User: A tyrosine near the end of my target, a DUF4398 domain-containing protein from unclassified Desulfuromonadales, lies against a phenylalanine of a 94-residue minibinder.

Target: MGDCDCPKIPAAAESRTASCREMVAKCQATMTRRAADEELFEEYGQAKERYIEGNTFARKREWDSAIEAFEDAARIWEGLAKESQSVNGEKAADAARQARDAADLAREYRERQSG

Starting binder: SPKGRFVMANIETDGNFAGAMIDLDADDDDVDAKIKNVNLSSFGDLTAEEATEILAEIVRAARKVPADSDEYELEVTTSSGRVVTVDFFVMADN

In silico complex, binder last:
Amino acid sequence: MGDCDCPKIPAAAESRTASCREMVAKCQATMTRRAADEELFEEYGQAKERYIEGNTFARKREWDSAIEAFEDAARIWEGLAKESQSVNGEKAADAARQARDAADLAREYRERQSG
Amino acid sequence: SPKGRFVMANIETDGNFAGAMIDLDADDDDVDAKIKNVNLSSFGDLTAEEATEILAEIVRAARKVPADSDEYELEVTTSSGRVVTVDFFVMADN
Repeated sequence: MGDCDCPKIPAAAESRTASCREMVAKCQATMTRRAADEELFEEYGQAKERYIEGNTFARKREWDSAIEAFEDAARIWEGLAKESQSVNGEKAADAARQARDAADLAREYRERQSG
Repeated sequence: SPKGRFVMANIETDGNFAGAMIDLDADDDDVDAKIKNVNLSSFGDLTAEEATEILAEIVRAARKVPADSDEYELEVTTSSGRVVTVDFFVMADN
């Protein structure tokens, strides 16, 4: 008997209906948590792609756009770090710090190139 | 200009990601001056030796590339057998 597959309960087994409802609720909560974890993983990848866009803007010397991209990535990772209580939250916090440092360095190069 | 040759790199392994910004003109023995922005904890379970090997290979590859380069892809295999993918380019800051 799988945790997520509650069989139909015969009418004569009324006392076991509450136990089956509890099992279904636990299975649904587990599936909801798993989906939420997958959504957080996807947002991590979105921040990574935004960071990579920052590198592309920097390569073109489009510093304002690079700074914006790095800061966008940092904000996404900071949000993930606040929502996660695991190693994934620590990875997100570290990535956010890196993105903010990248934005600061881009500001430094923008200033050096403007005179 | 004597300043402004630097690498911007993206390093990926096993779903982990790190960016690196490396000053090519800094002394190789002065790691703090050379490595401007890298967070090694984002590599997951990489050892310090593995991280050093990866960064050294990026520097070595970047020195063969002209300033203001296009993007290059580099695959690094560490002495422990770990493989990472690096995308990088070199900028000159005049």

Model: That is the target's Y109, against the binder's F6, in a mostly helical site. All structures here, and the binding outcomes drawn from them, are computed rather than measured. Substitutions are always in the binder, and the residues they contact are the target's.

User: Take G19K/S41A/E71K. G19's backbone hydrogen-bonds to Q98, S41 bonds to D94, and E71 grazes R59.

Model: This variant is predicted to be strongly deleterious, with no reliable binding pose. Lysine may crowd the glycine's close approach, and alanine lacks serine's hydroxyl.

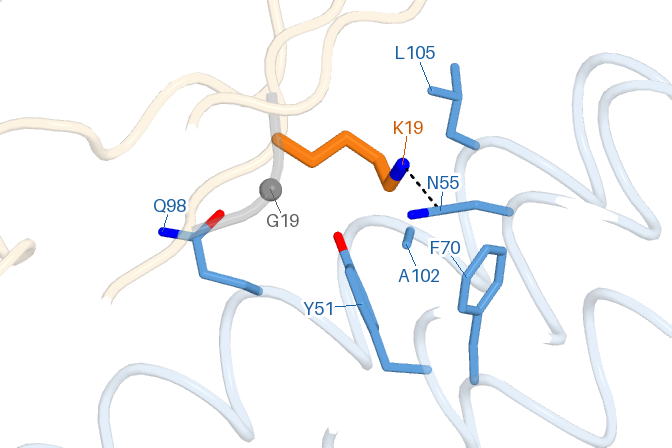
G19K near target Y51, Q98 and A102, with the old side chain gray, the new one orange and target residues blue. In every panel, a dashed line is a polar contact in that particular model; some don't hold up in repeat predictions, and the text doesn't count them.

User: What about M91E/A92W? M91 lies against R61 and W63, and A92's backbone bonds to R61.

Model: It is predicted to weaken binding greatly, and its placement is uncertain. Glutamate probably suits the tryptophan poorly, though the added bulk at 92 could also matter.

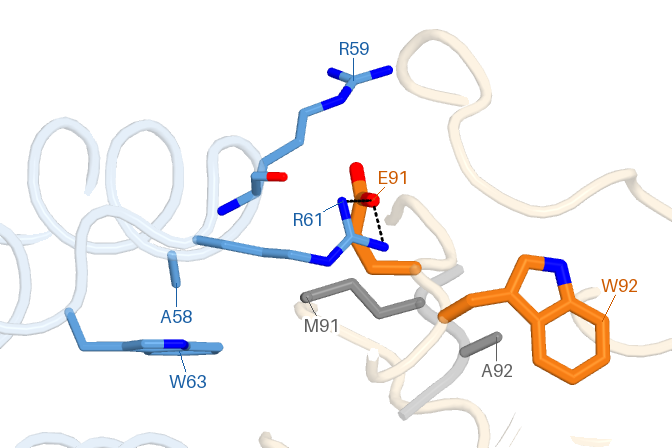
M91E/A92W beside target R61 and W63.

User: And F6L/F17M/E71Y? F6 touches Y109, F17 nestles among K48, Y51, I52 and W77, and E71 skims R59.

Model: The prediction is deleterious. No dependable pose emerges, but losing two aromatic rings plausibly loosens the packing.

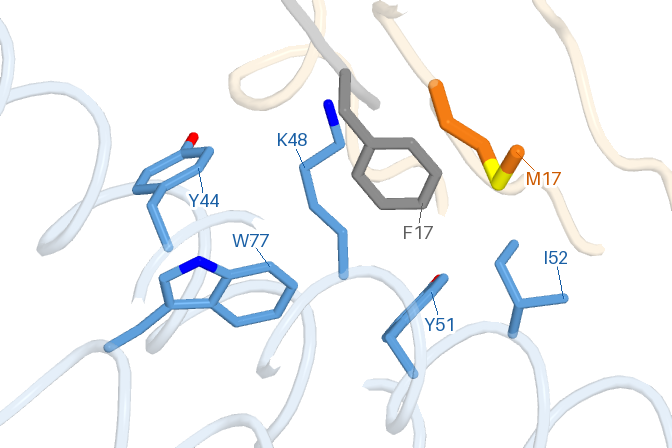
F17M among target K48, Y51, I52 and W77.

User: F6R/N10K/D70E changes that Y109 contact, N10's hydrogen bond to N55, and D70's salt bridge with R59. What happens?

Model: Predicted binding weakens sharply, leaving the pose unresolved. Two new positive charges may sit badly on this partly hydrophobic surface.

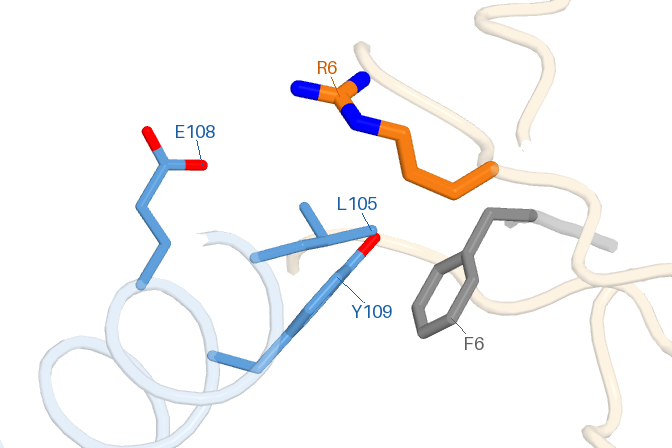
F6R near target L105, E108 and Y109.

User: How does S42Y/D93A fare? S42 brushes D94, while D93 touches Y109 and forms a salt bridge with R112.

Model: It is predicted to be deleterious. Without a trustworthy pose, the missing charge and the bulky tyrosine both remain suspects.

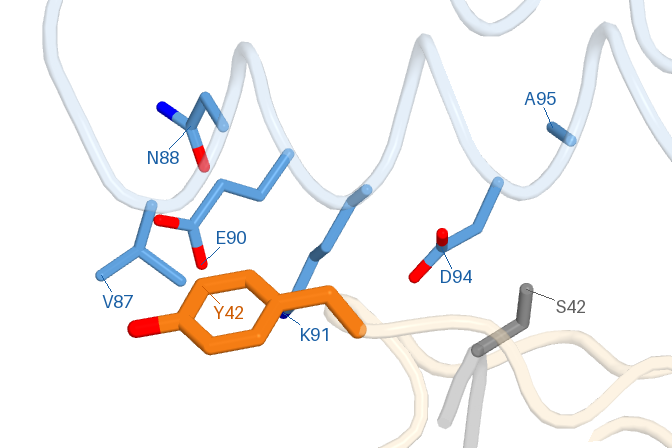
S42Y laid onto the earlier design's pose, near target K91 and D94.

User: What of K3I/N10T? K3 has no lasting contact, and N10 bonds to N55.

Model: This is predicted to be beneficial and replaces the start as the parent. I3 rests against E108, Y109 and R112, T10 meets Y51, and binder G4 gains a backbone bond to Y109. The branched side chains probably add useful nonpolar contact.

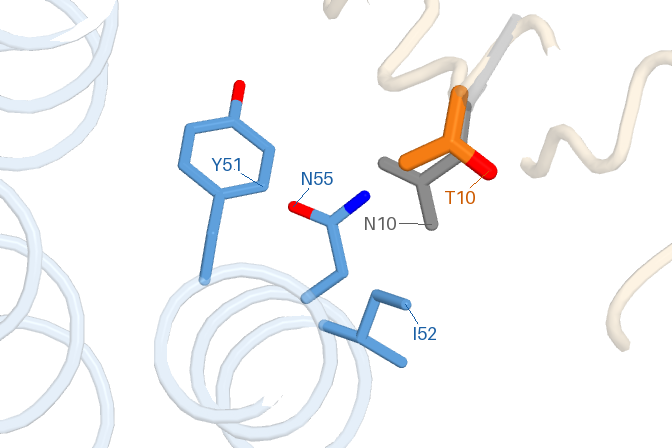
N10T beside target Y51, I52 and N55.

User: Now I3K/M91Y, where I3 has those three partners and M91 touches W63, L105 and Y109?

Model: It is predicted to be strongly deleterious. K3 finds no stable partner, Y91 loses L105, and G4's bond disappears. Weaker packing around Y109 at both positions may be responsible.

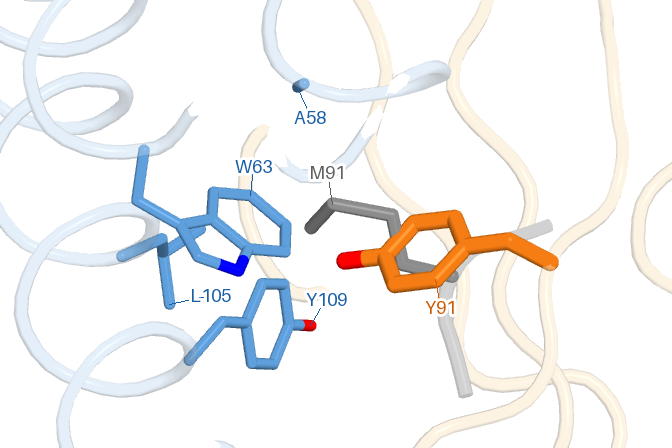
M91Y near target W63, L105 and Y109.

User: Consider F6W/M21Q, on the first two strands. F6 contacts L105 and Y109; M21 contacts D101, A102 and L105.

Model: The pair is predicted to strengthen binding greatly and becomes the parent. Both retain their partners, and Q21 adds a hydrogen bond to Y51. The broader ring and the new bond may each contribute.

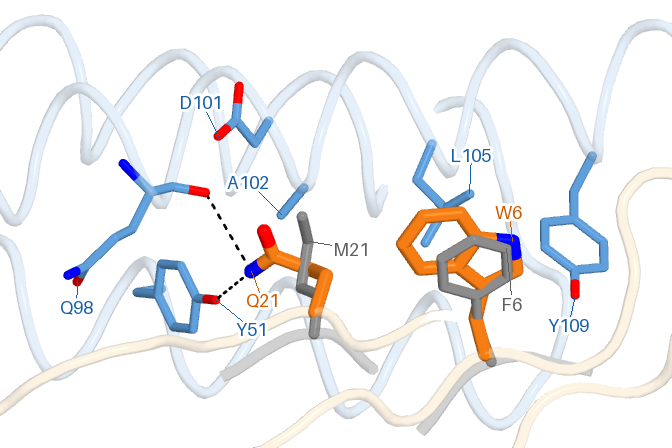
M21Q/F6W with target Y51, L105 and Y109.

User: Then Q21H/A92L? Q21 makes that Y51 bond, and A92's backbone now bonds to Y109.

Model: Binding is predicted to weaken markedly. H21 loses Y51 and D101, L92's backbone bonds to R61 instead, and binder I3 loses its three partners. The disturbance seems to spread beyond the substituted positions.

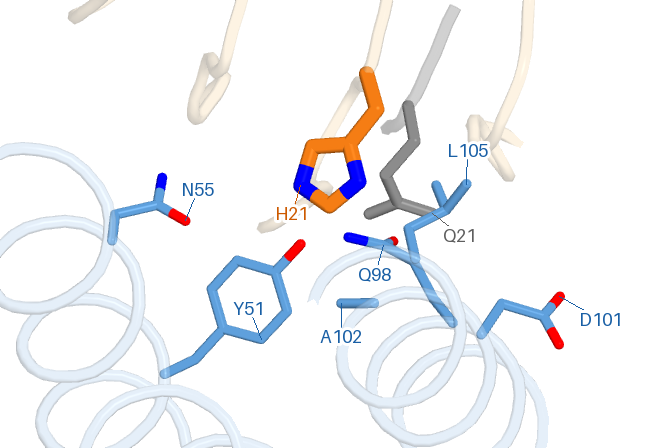
Q21H near target Y51, A102 and L105.

User: What does M8F/A20L/R82K do? M8 touches F70 and L105, A20 grazes Y51, and R82 has no regular partner.

Model: It is predicted to be beneficial and is carried forward. F8 reaches A58, L105 and Y109, while L20 and K82 add no appreciable contact. The ring filling a hydrophobic patch is the likeliest explanation, though it is not tested alone.

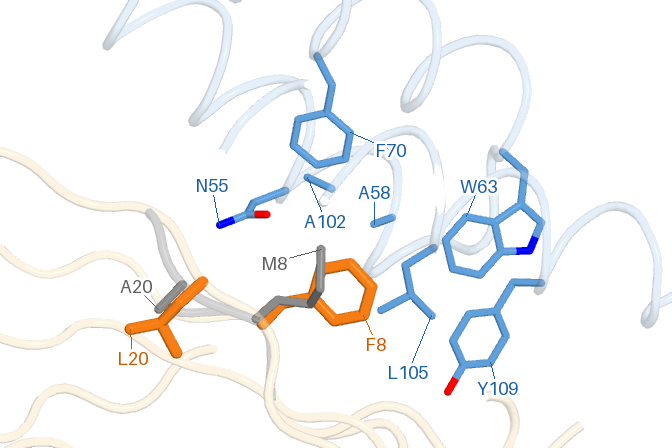
M8F/A20L near target A58, L105 and Y109.

User: How about A18Y/Q21N? A18 only brushes Q98; Q21 bonds to Y51 and touches A102 and L105.

Model: The predicted effect is neutral, so the parent stays. Y18 leans on Q98, N21 keeps only L105, and binder G19 loses its Q98 bond. New packing may offset the losses, and the Y51 bond appears dispensable here.

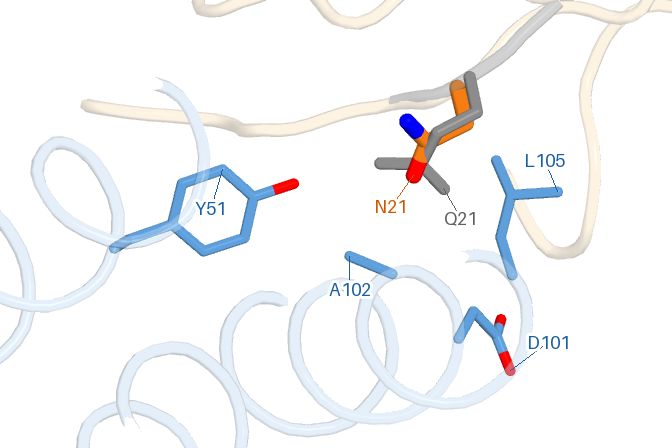
Q21N near target Y51 and L105.

User: And I3S/Q21W/E71Y? I3 lies against E108, Y109 and R112, Q21 bonds to Y51, and E71 skims R59.

Model: This variant is predicted to be strongly deleterious. S3 loses its contacts, although Y71 bonds to T56 and touches R59. W21 reaches F70, L105, A106 and Y109, apparently displacing binder F8 from L105 and Y109.

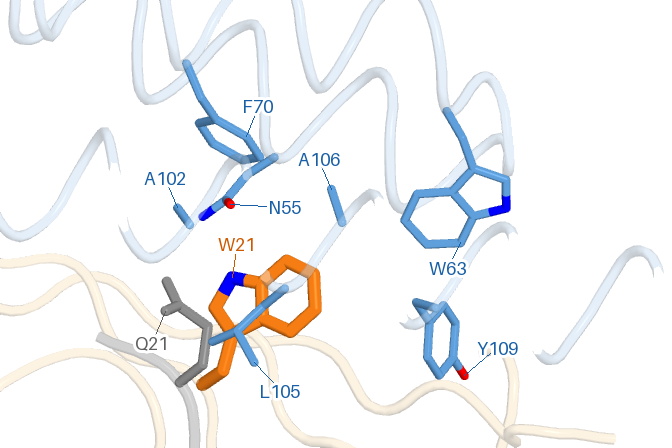
Q21W among target F70, L105, A106 and Y109.

User: S1D/I3K replaces S1, which grazes R112, along with the same isoleucine. What is expected?

Model: It is predicted to be neutral and is not kept. K3 again has no stable contact, but D1 forms a salt bridge with R112 and a backbone bond to E108, perhaps compensating.

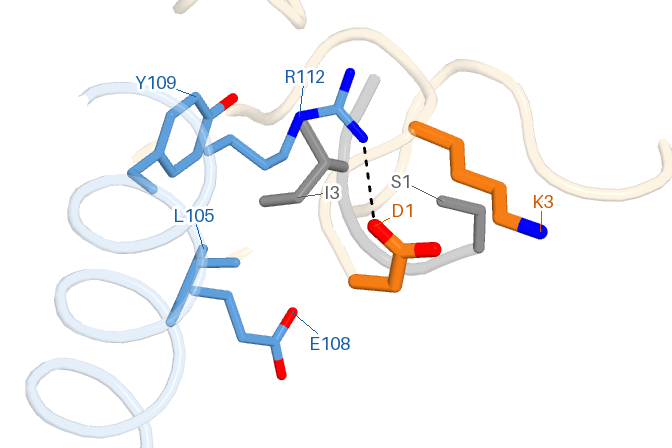
I3K/S1D near target E108, Y109 and R112.

User: What about the loop substitutions S42R/D93N? S42 rests on K91, and D93 now brushes R61.

Model: Predicted binding is essentially unchanged, and the parent stands. R42 forms salt bridges with E90 and D94, and N93 bonds to R112. Binder N39 and S41 lose their D94 bonds, suggesting an even trade.

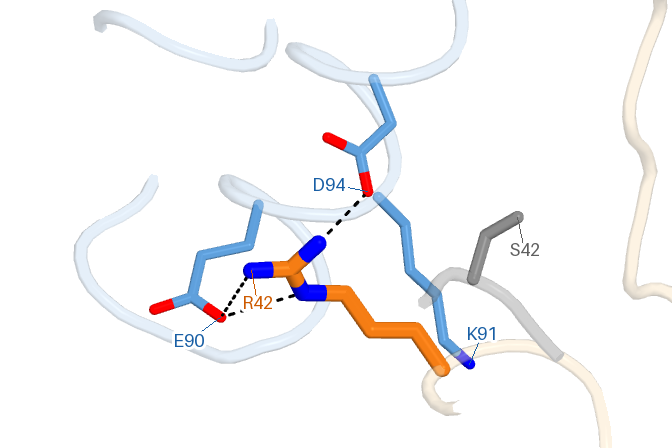
S42R beside target E90, K91 and D94.

User: Take W6F/Q21P/E49D. W6 covers L105 and Y109, Q21 bonds to Y51, and E49 has no consistent contact.

Model: It is predicted to weaken binding severely. F6 keeps both partners with a smaller ring, P21 scarcely reaches Y51 and L105, and D49 stays unengaged. Proline lacks a backbone NH and may also distort the strand.

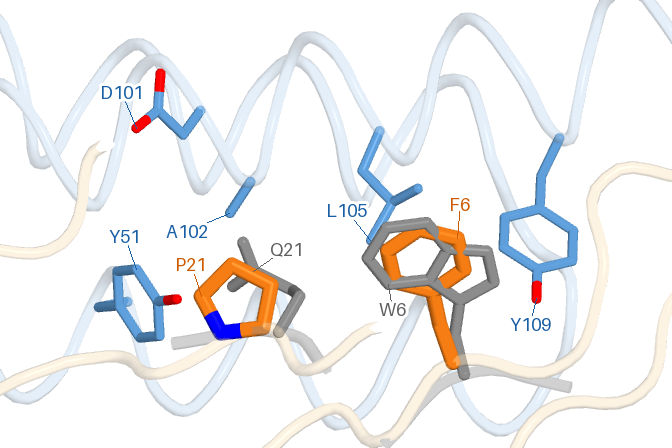
Q21P/W6F near target Y51, L105 and Y109.

User: What happens with P2G/D68G? P2 has no steady partner, while D68 forms a salt bridge with R61.

Model: The prediction is neutral, leaving the parent in place. G2 grazes R112 and G68 grazes R59. The bridge is gone, but new contacts from binder S69 and E71 to R59 may make up for it.

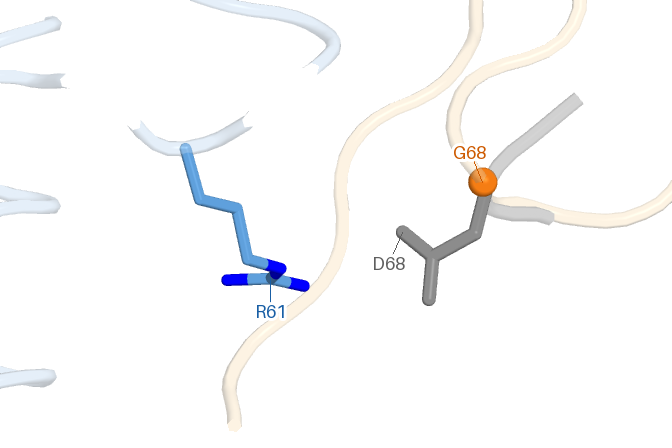
D68G beside target R61.

User: And S1D/E12D/E71V? S1 brushes R112, E12 pairs with K48, and E71 brushes R59.

Model: This is predicted to be neutral and is set aside. D1's backbone bonds to R112, V71 touches R59, and D12 preserves the K48 salt bridge, so either acid seems to reach.

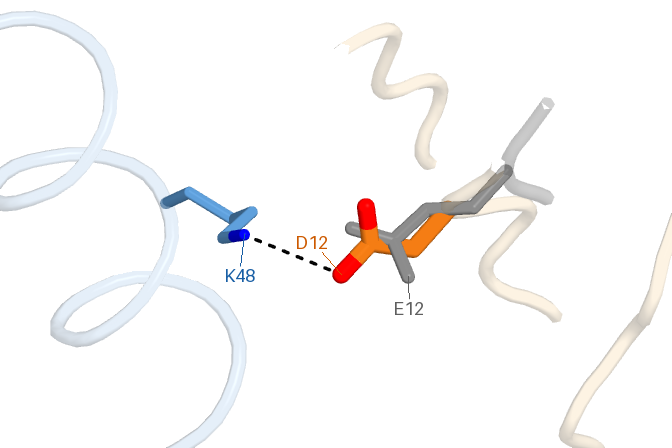
E12D beside target K48.

User: How does I3T/A18L compare? I3 contacts E108, Y109 and R112, and A18 skims Q98.

Model: Binding is predicted to hold about level, so the parent remains. T3 loses those contacts, but binder P2 settles against Y109 and R112, and L18 meets Q98. The neighboring proline may stand in for isoleucine.

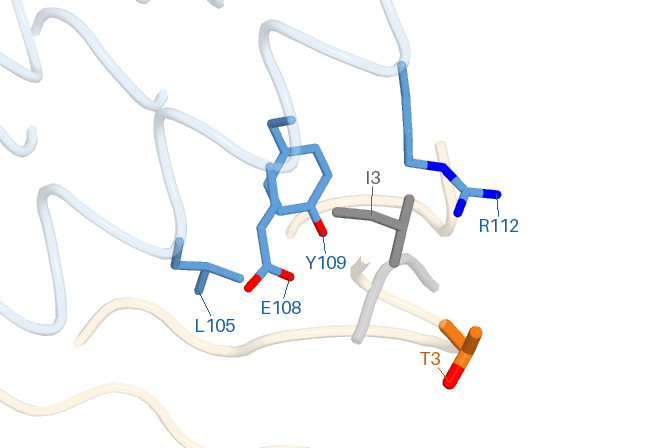
I3T near target E108, Y109 and R112.

User: What about I3Y/N16W, changing that isoleucine and N16, which hydrogen-bonds to K91?

Model: It is predicted to be strongly deleterious. Y3 touches only R112, W16 rests on K91 without the bond, and binder N39 and S41 lose their D94 bonds. Two bulky rings may unsettle opposite ends of the interface.

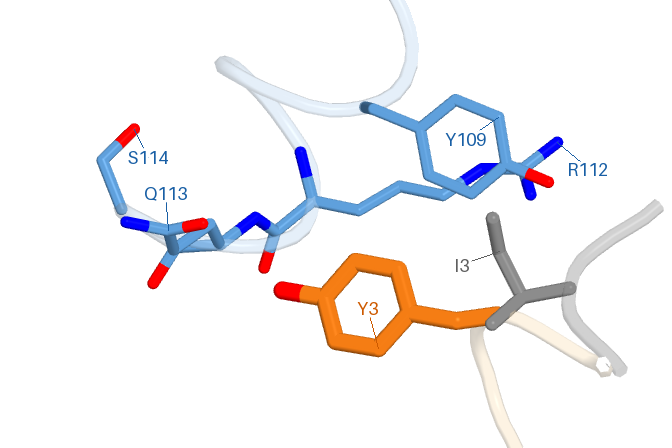
I3Y near target Y109 and R112, with the old binder laid onto the new pose.

User: Which design comes out best, and what does this target want?

Model: The best carries K3I/N10T, F6W/M21Q and M8F/A20L/R82K. It is predicted to bind far more strongly than the start, with a confidently modelled interface.

Its sequence: SPIGRWVFATIETDGNFAGLQIDLDADDDDVDAKIKNVNLSSFGDLTAEEATEILAEIVRAARKVPADSDEYELEVTTSSGKVVTVDFFVMADN

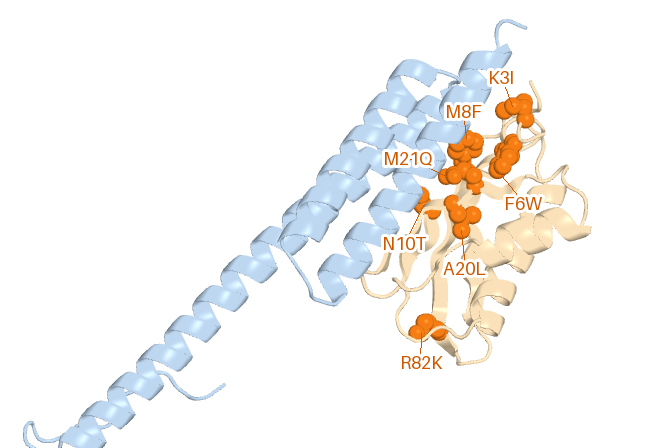
The whole final complex, target pale blue and binder pale orange, with side chains that differ from the start as orange spheres.

Since substitutions always come in groups, individual preferences are inferences. The predictions favor hydrophobic cover over the target's L105 and Y109, supplied by binder W6 and F8, flanked by I3 and M91. Isoleucine at 3 appears replaceable when a neighbor takes over. Binder F17 supplies an aromatic ring among target Y44, K48, Y51, I52 and W77, with T10 also against Y51. Position 21 favors an amide, glutamine or possibly asparagine.

Around that core, the predictions favor keeping glycine at 19 by target Q98, a hydrogen-bonding residue at 16 for K91, and an acid at 12 for K48. The loop contacts to D94 and the D68 salt bridge seem exchangeable, and new peripheral salt bridges bring no net predicted gain. The substitutions to avoid, judging by their groups, are histidine, tryptophan or proline at 21, positive charges at 6, 10 or 19, glutamate or tyrosine at 91, and bulky residues at 16 or 92.